Researcher: The target is a resolvase/invertase-type recombinase catalytic domain-containing protein from Clostridium.

Target sequence: MKILKSLKDKKLGVYLRKESPAENIITGYGRLQWLKYELEEYKGDKKFFIDRSNEDTNLNFLIKAIKSKEIEAVLIWTLDDIDLNLINSLWVTCFMNEIQLISFYEGVIETKDIINTYTGQFSITR

Starting minibinder: DDDDDEDDEEAEEELRRRHRKMYRELEKILEEREEEYEEELKENPGDEKELEKLKKGIENIEQMMTLLDEYYEEQVEKLEAQQ

In silico complex, binder last:
Amino acid sequence: MKILKSLKDKKLGVYLRKESPAENIITGYGRLQWLKYELEEYKGDKKFFIDRSNEDTNLNFLIKAIKSKEIEAVLIWTLDDIDLNLINSLWVTCFMNEIQLISFYEGVIETKDIINTYTGQFSITR
Amino acid sequence: DDDDDEDDEEAEEELRRRHRKMYRELEKILEEREEEYEEELKENPGDEKELEKLKKGIENIEQMMTLLDEYYEEQVEKLEAQQ
Repeated sequence: MKILKSLKDKKLGVYLRKESPAENIITGYGRLQWLKYELEEYKGDKKFFIDRSNEDTNLNFLIKAIKSKEIEAVLIWTLDDIDLNLINSLWVTCFMNEIQLISFYEGVIETKDIINTYTGQFSITR
Repeated sequence: DDDDDEDDEEAEEELRRRHRKMYRELEKILEEREEEYEEELKENPGDEKELEKLKKGIENIEQMMTLLDEYYEEQVEKLEAQQ
């Protein structure tokens, strides 16, 4: 990911939800393995926050780490991993601390992307 | 001691500027979405799926504004507690 170069040596918080068994079979890789590969040459410290299905414990730890300045940039796998109740909290926290929220799937995230993800993009499909 | 006080005041002003910036952005988006909802309700009152989607979007924006205020208050309290 080219955008990771712009982060230079920032303390990176990496959040992901563990993939389904079906996704693992199709891709041949787990999400964690894939992100570790993408981050192989990343110069900054990295901290991984990993949740299973129906858990948000580590997402909340990430949010706290951002507030305490332990994390200076955030990488997620996809916005779809993040419960709608917490997506706003994550974004507000990132914005107010002036840190980038980057998604492997969606790219660099802005306020409009958060709003559109919640409200807009599925209107084409039933 | 005076330098410490000035640093806290500058940090709080920075938080206030960021809070106002996002709040105004969200207010603008909220107003646009409320107008969109009213137009959809007037033109297609039977399109319950689209109306529900628009209403949930408005609620999401309102929730984000609430979280922004709570975050701001929390950070101000944290700065004051560091003194």

All structures and binding outcomes here are computed, not measured.

The binder's L68, in helix 2, has no dependable contacts, since the starting complex cannot be modelled with confidence. Does L68A make the binder less sticky?

Modeller: No, it is predicted to be stickier, and this variant becomes the parent sequence. A68 just grazes the target's V92. A small side chain probably lets the helices approach more closely.

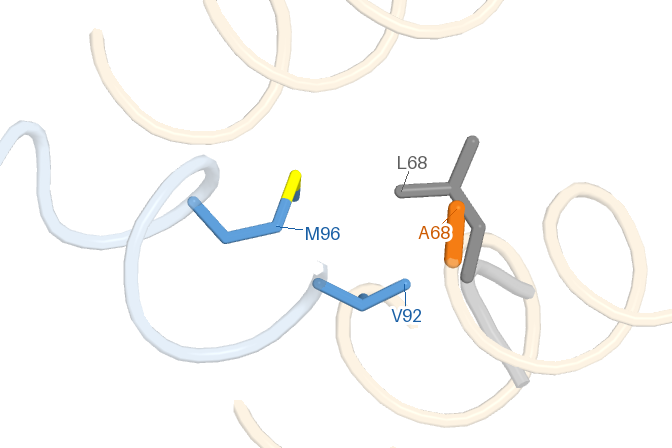
L68A near the target's V92 and M96, with the old side chain gray, the new one orange and target residues blue. Throughout, dashed lines are the polar contacts of just the one model drawn; the text goes by what most predictions agree on, which may be fewer bonds.

Researcher: The binder's L67 rests against the target's N88 and V92. Is L67Y worse at binding than the parent sequence?

Modeller: No, it is predicted to be equivalent, so leucine stays. Tyrosine contacts the target's N88 and S89. The binder's E32 gains a salt bridge, but its N60 and Q63 lose hydrogen bonds to N88, and these changes may cancel.

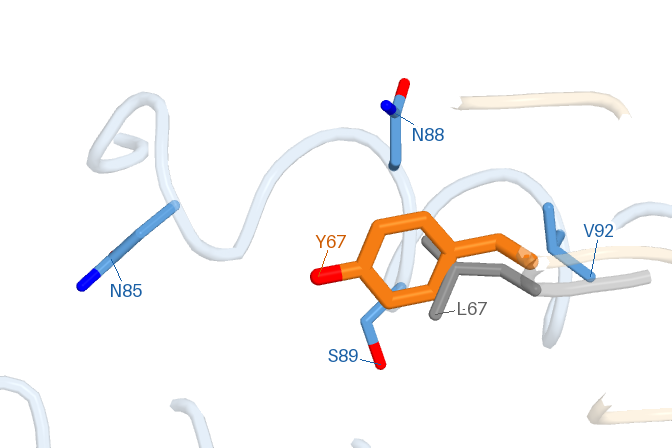
L67Y with the target's N85, N88, S89 and V92.

Researcher: In helix 1, the binder's I29 touches the target's I115. Should I29L be avoided?

Modeller: Not necessarily; it is predicted to be neutral, and is not kept. Leucine leans on the target's T111 and K112 instead, apparently a fair exchange.

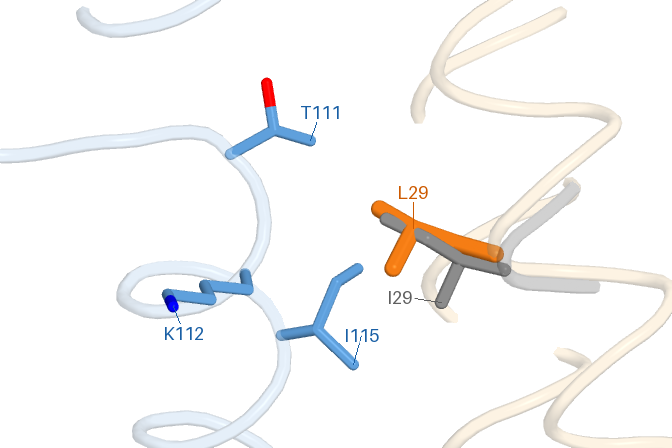
I29L with the target's T111, K112 and I115.

Researcher: Returning to the binder's L67, against the target's N88 and V92, what is the net effect of L67F?

Modeller: A net loss in predicted binding. Phenylalanine contacts the target's S89 and V92, and the binder's Q63 loses its hydrogen bond to N88. Tyrosine lost that bond too, so its hydroxyl may make a ring more tolerable on this partly polar surface.

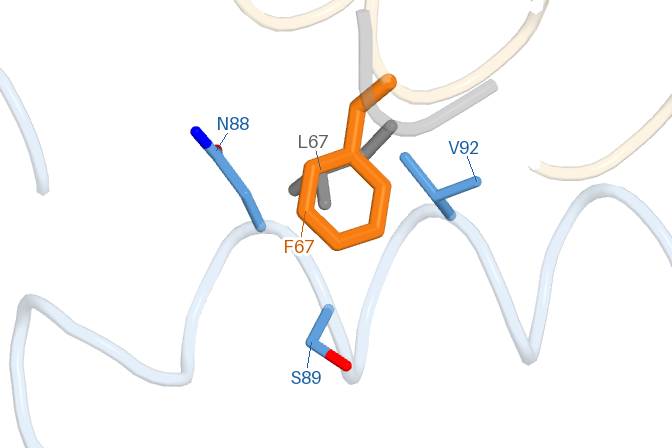
L67F with the target's N88, S89 and V92.

Researcher: The binder's A68 only brushes the target's V92. How would you describe the impact of A68W?

Modeller: Strongly negative, most likely. The complex can no longer be modelled with confidence. Leucine had the same trouble, suggesting there is little room here.

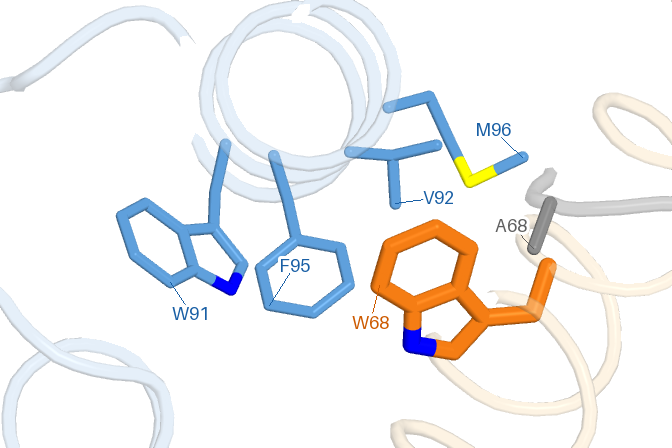
A68W with the target's W91, V92, F95 and M96.

Researcher: The binder's Q63 hydrogen-bonds to the target's N88 and Y118. Would Q63N give a stronger or weaker binder?

Modeller: Neither; predicted binding is comparable, and glutamine stays. The shorter amide makes only slight contact with N88, while the binder's K56 picks up the target's F122. Those hydrogen bonds seem dispensable.

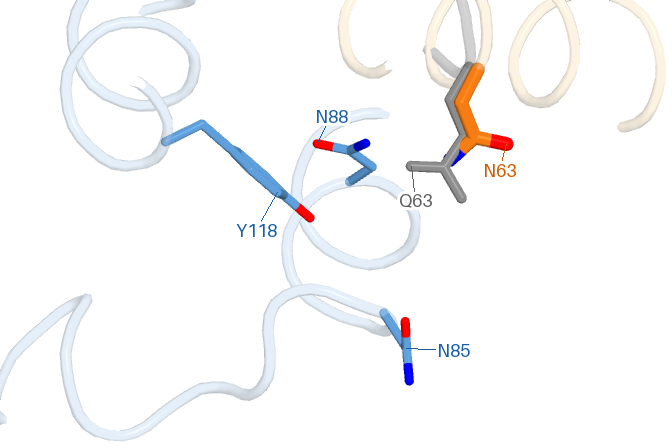
Q63N with the target's N85, N88 and Y118.

Researcher: The binder's R18, in helix 1, lies against the target's M96 and E98, forming a salt bridge with E98 and a hydrogen bond to the M96 backbone. It also sits near the target's like-charged K69. Does R18F reduce stickiness?

Modeller: Yes, it is predicted to be less sticky. Phenylalanine merely rests on E98. Losing arginine's polar interactions probably outweighs any relief from repulsion.

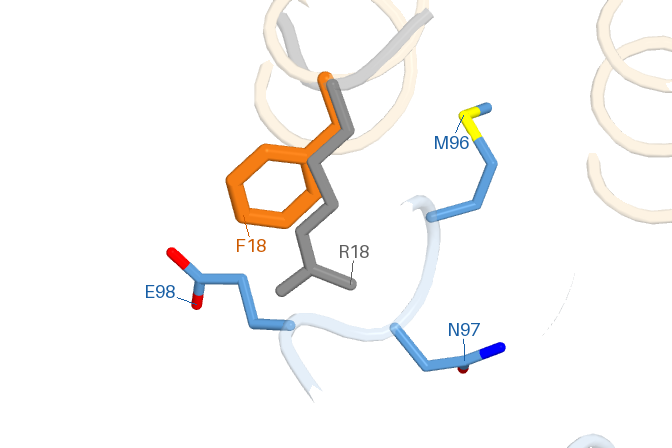
R18F with the target's M96, N97 and E98.

Researcher: The binder's K21 lies against the target's F95. Does K21L bind worse?

Modeller: No, the prediction is equivalent, so lysine stays. Leucine also contacts F95, and the binder's R18 shifts its backbone hydrogen bond there from M96. Lysine's hydrocarbon stem probably covers the ring well enough.

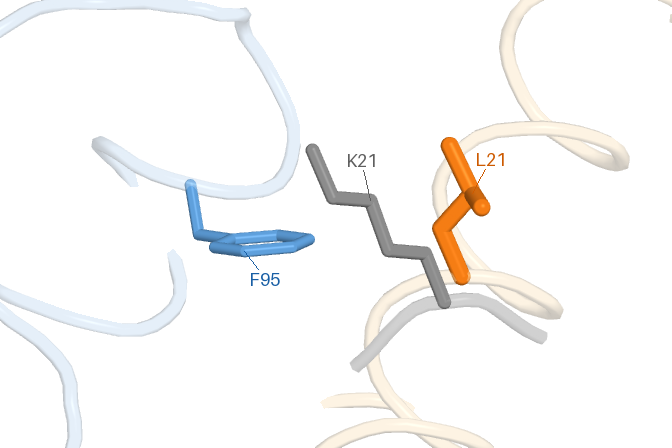
K21L with the target's F95.

Researcher: In helix 2, the binder's E74 forms a salt bridge with the target's K67. Is E74K one to avoid?

Modeller: Yes, predicted binding drops. Lysine finds no stable partner, and the binder's M22 loses contact with the target's M96. The likely cause is replacing an attractive charge pair with like charges.

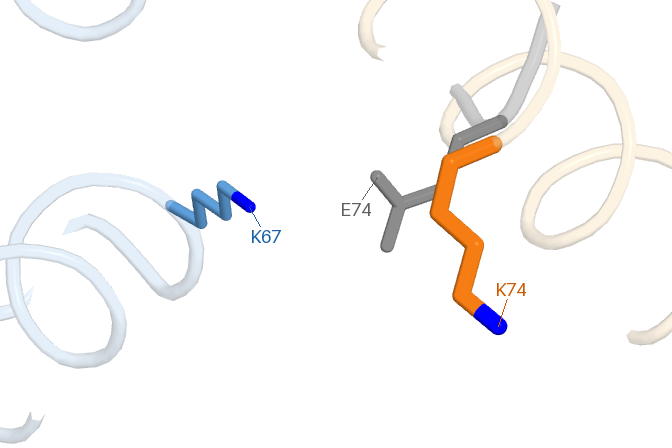
E74K with the target's K67.

Researcher: The binder's N60 hydrogen-bonds to the target's N88 and touches Y118. What is the net effect of N60H?

Modeller: No net effect is predicted, so asparagine stays. Histidine keeps both interactions and also reaches the target's L84, I114 and I115. Burying a polar ring among hydrophobic side chains may offset the added packing.

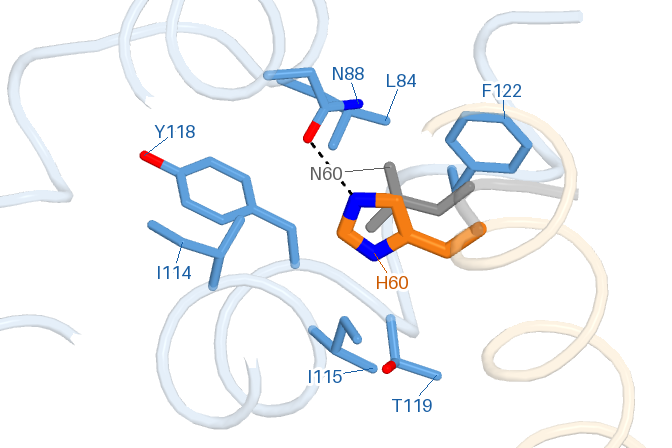
N60H with the target's L84, N88, I114, I115, Y118, T119 and F122.

Researcher: The binder's K53 sits against the target's T119. What impact does K53Q have?

Modeller: Negligible, most likely, and it is not adopted. Glutamine also touches T119, so this contact seems not to need a positive charge.

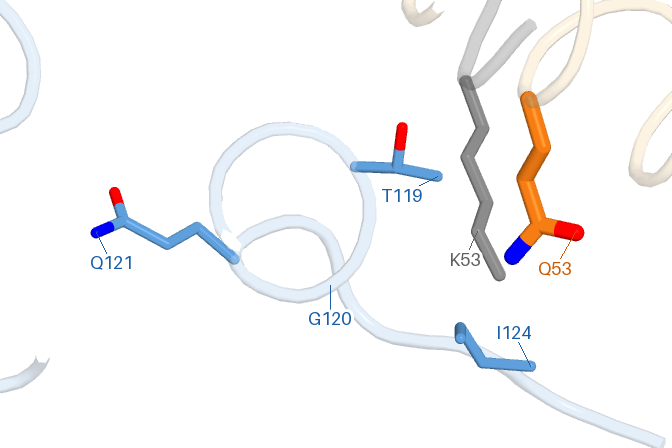
K53Q with the target's T119, G120, Q121 and I124.

Researcher: In helix 1, the binder's L26 only skims the target's T111. Is L26Y a stronger or weaker binder?

Modeller: Weaker, by prediction. Tyrosine presses on T111 and hydrogen-bonds to the target's W91, but the binder's Q63 loses its bond to N88. The ring may disturb how the helices sit, despite its new contacts.

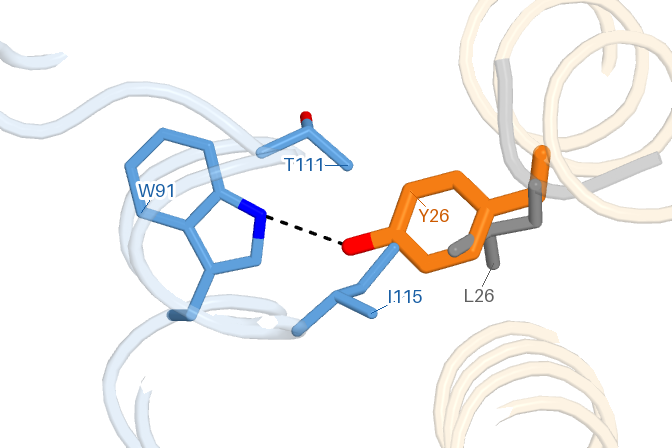
L26Y with the target's W91, T111 and I115.

Researcher: Back at the binder's K53, beside the target's T119, does K53E make it less sticky?

Modeller: No, it is modelled as equally sticky, and lysine remains. Glutamate hardly reaches T119. With positive, neutral and negative residues all comparable, this position looks peripheral.

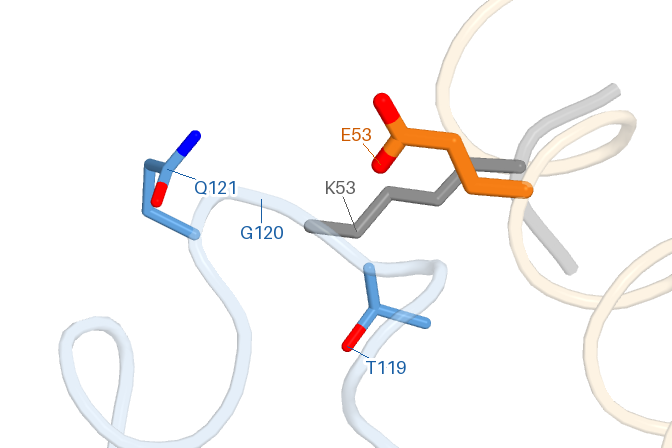
K53E with the target's T119, G120 and Q121.

Researcher: In helix 2, the binder's M64 nestles against the target's N88, W91 and I114. Is M64Q worse than the parent sequence?

Modeller: No, it is predicted to be far better, and becomes the new parent sequence. Glutamine lies against the target's N88 and V92. The binder's E32 gains a salt bridge with the target's K112, and its N60 reaches I115. An amide may suit the neighborhood of N88 better, though these contacts do not fully explain so large a gain.

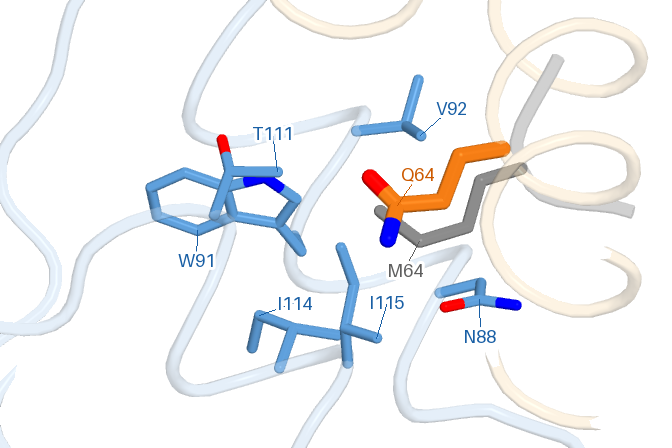
M64Q with the target's N88, W91, V92, T111, I114 and I115.

Researcher: The binder's L26 still has just a glancing contact with the target's T111. Should L26I be avoided?

Modeller: Yes, predicted binding drops sharply. Isoleucine makes no lasting target contact, although the binder's Q64 gains a hydrogen bond to N88. The contacts hardly account for such a loss. Since tyrosine also did worse, leucine's shape may matter for packing the binder's own helices.

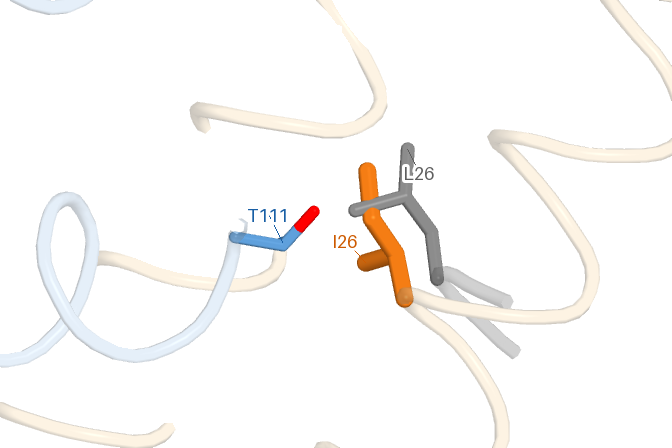
L26I with the target's T111.

Researcher: The binder's N60 now touches the target's I115 and Y118 and hydrogen-bonds to N88. What is the net effect of N60I?

Modeller: A net gain in predicted binding, so it is kept. Isoleucine settles against the target's L84 and I115. The binder's Q64 now hydrogen-bonds to the target's N88 and T111, while its E25 and Q63 lose bonds to T111 and Y118, respectively. A nonpolar side chain probably suits this patch better than asparagine or histidine, though histidine was compared in an earlier parent sequence.

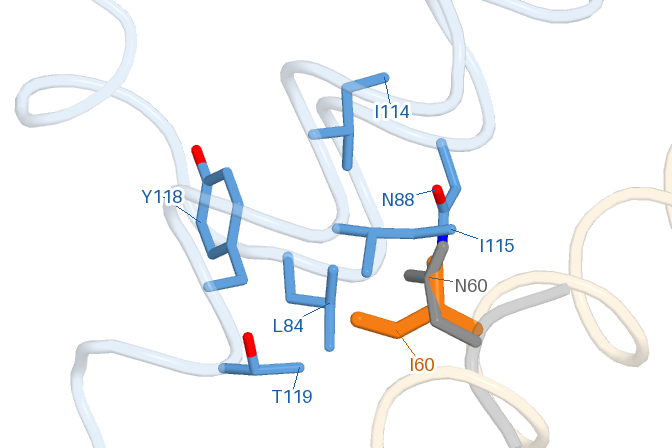
N60I with the target's L84, N88, I114, I115, Y118 and T119.

Researcher: Which design is best overall?

Modeller: L68A+M64Q+N60I, with a confidently modelled interface and far better predicted binding than the start.

Final sequence: DDDDDEDDEEAEEELRRRHRKMYRELEKILEEREEEYEEELKENPGDEKELEKLKKGIEIIEQQMTLADEYYEEQVEKLEAQQ

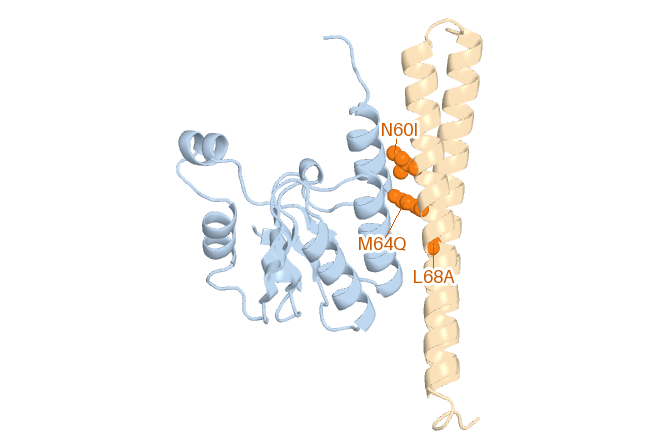
The whole final complex, with the target pale blue, the binder pale orange and the side chains that differ from the start as orange spheres.

Researcher: What does this target want from a binder?

Modeller: Along the binder's helix 2, the predictions favor a nonpolar isoleucine at 60 against the target's L84 and I115, a glutamine at 64 that can hydrogen-bond to N88 and T111, and a small alanine at 68 near V92. Leucine serves at 67, where tyrosine is also tolerated.

In helix 1, they favor keeping leucine at 26, and M22 lies against the target's V92, F95 and M96, though it was never varied. They also favor complementary charges, with the binder's R18 facing the target's E98 and the binder's E74 facing the target's K67. Binder positions 21, 29, 53 and 63 accept the substitutions tried.

The predictions argue against bulk at 68, phenylalanine at 18 or 67, tyrosine or isoleucine at 26, and a positive charge at 74. Fit appears to matter more than simply adding contacts.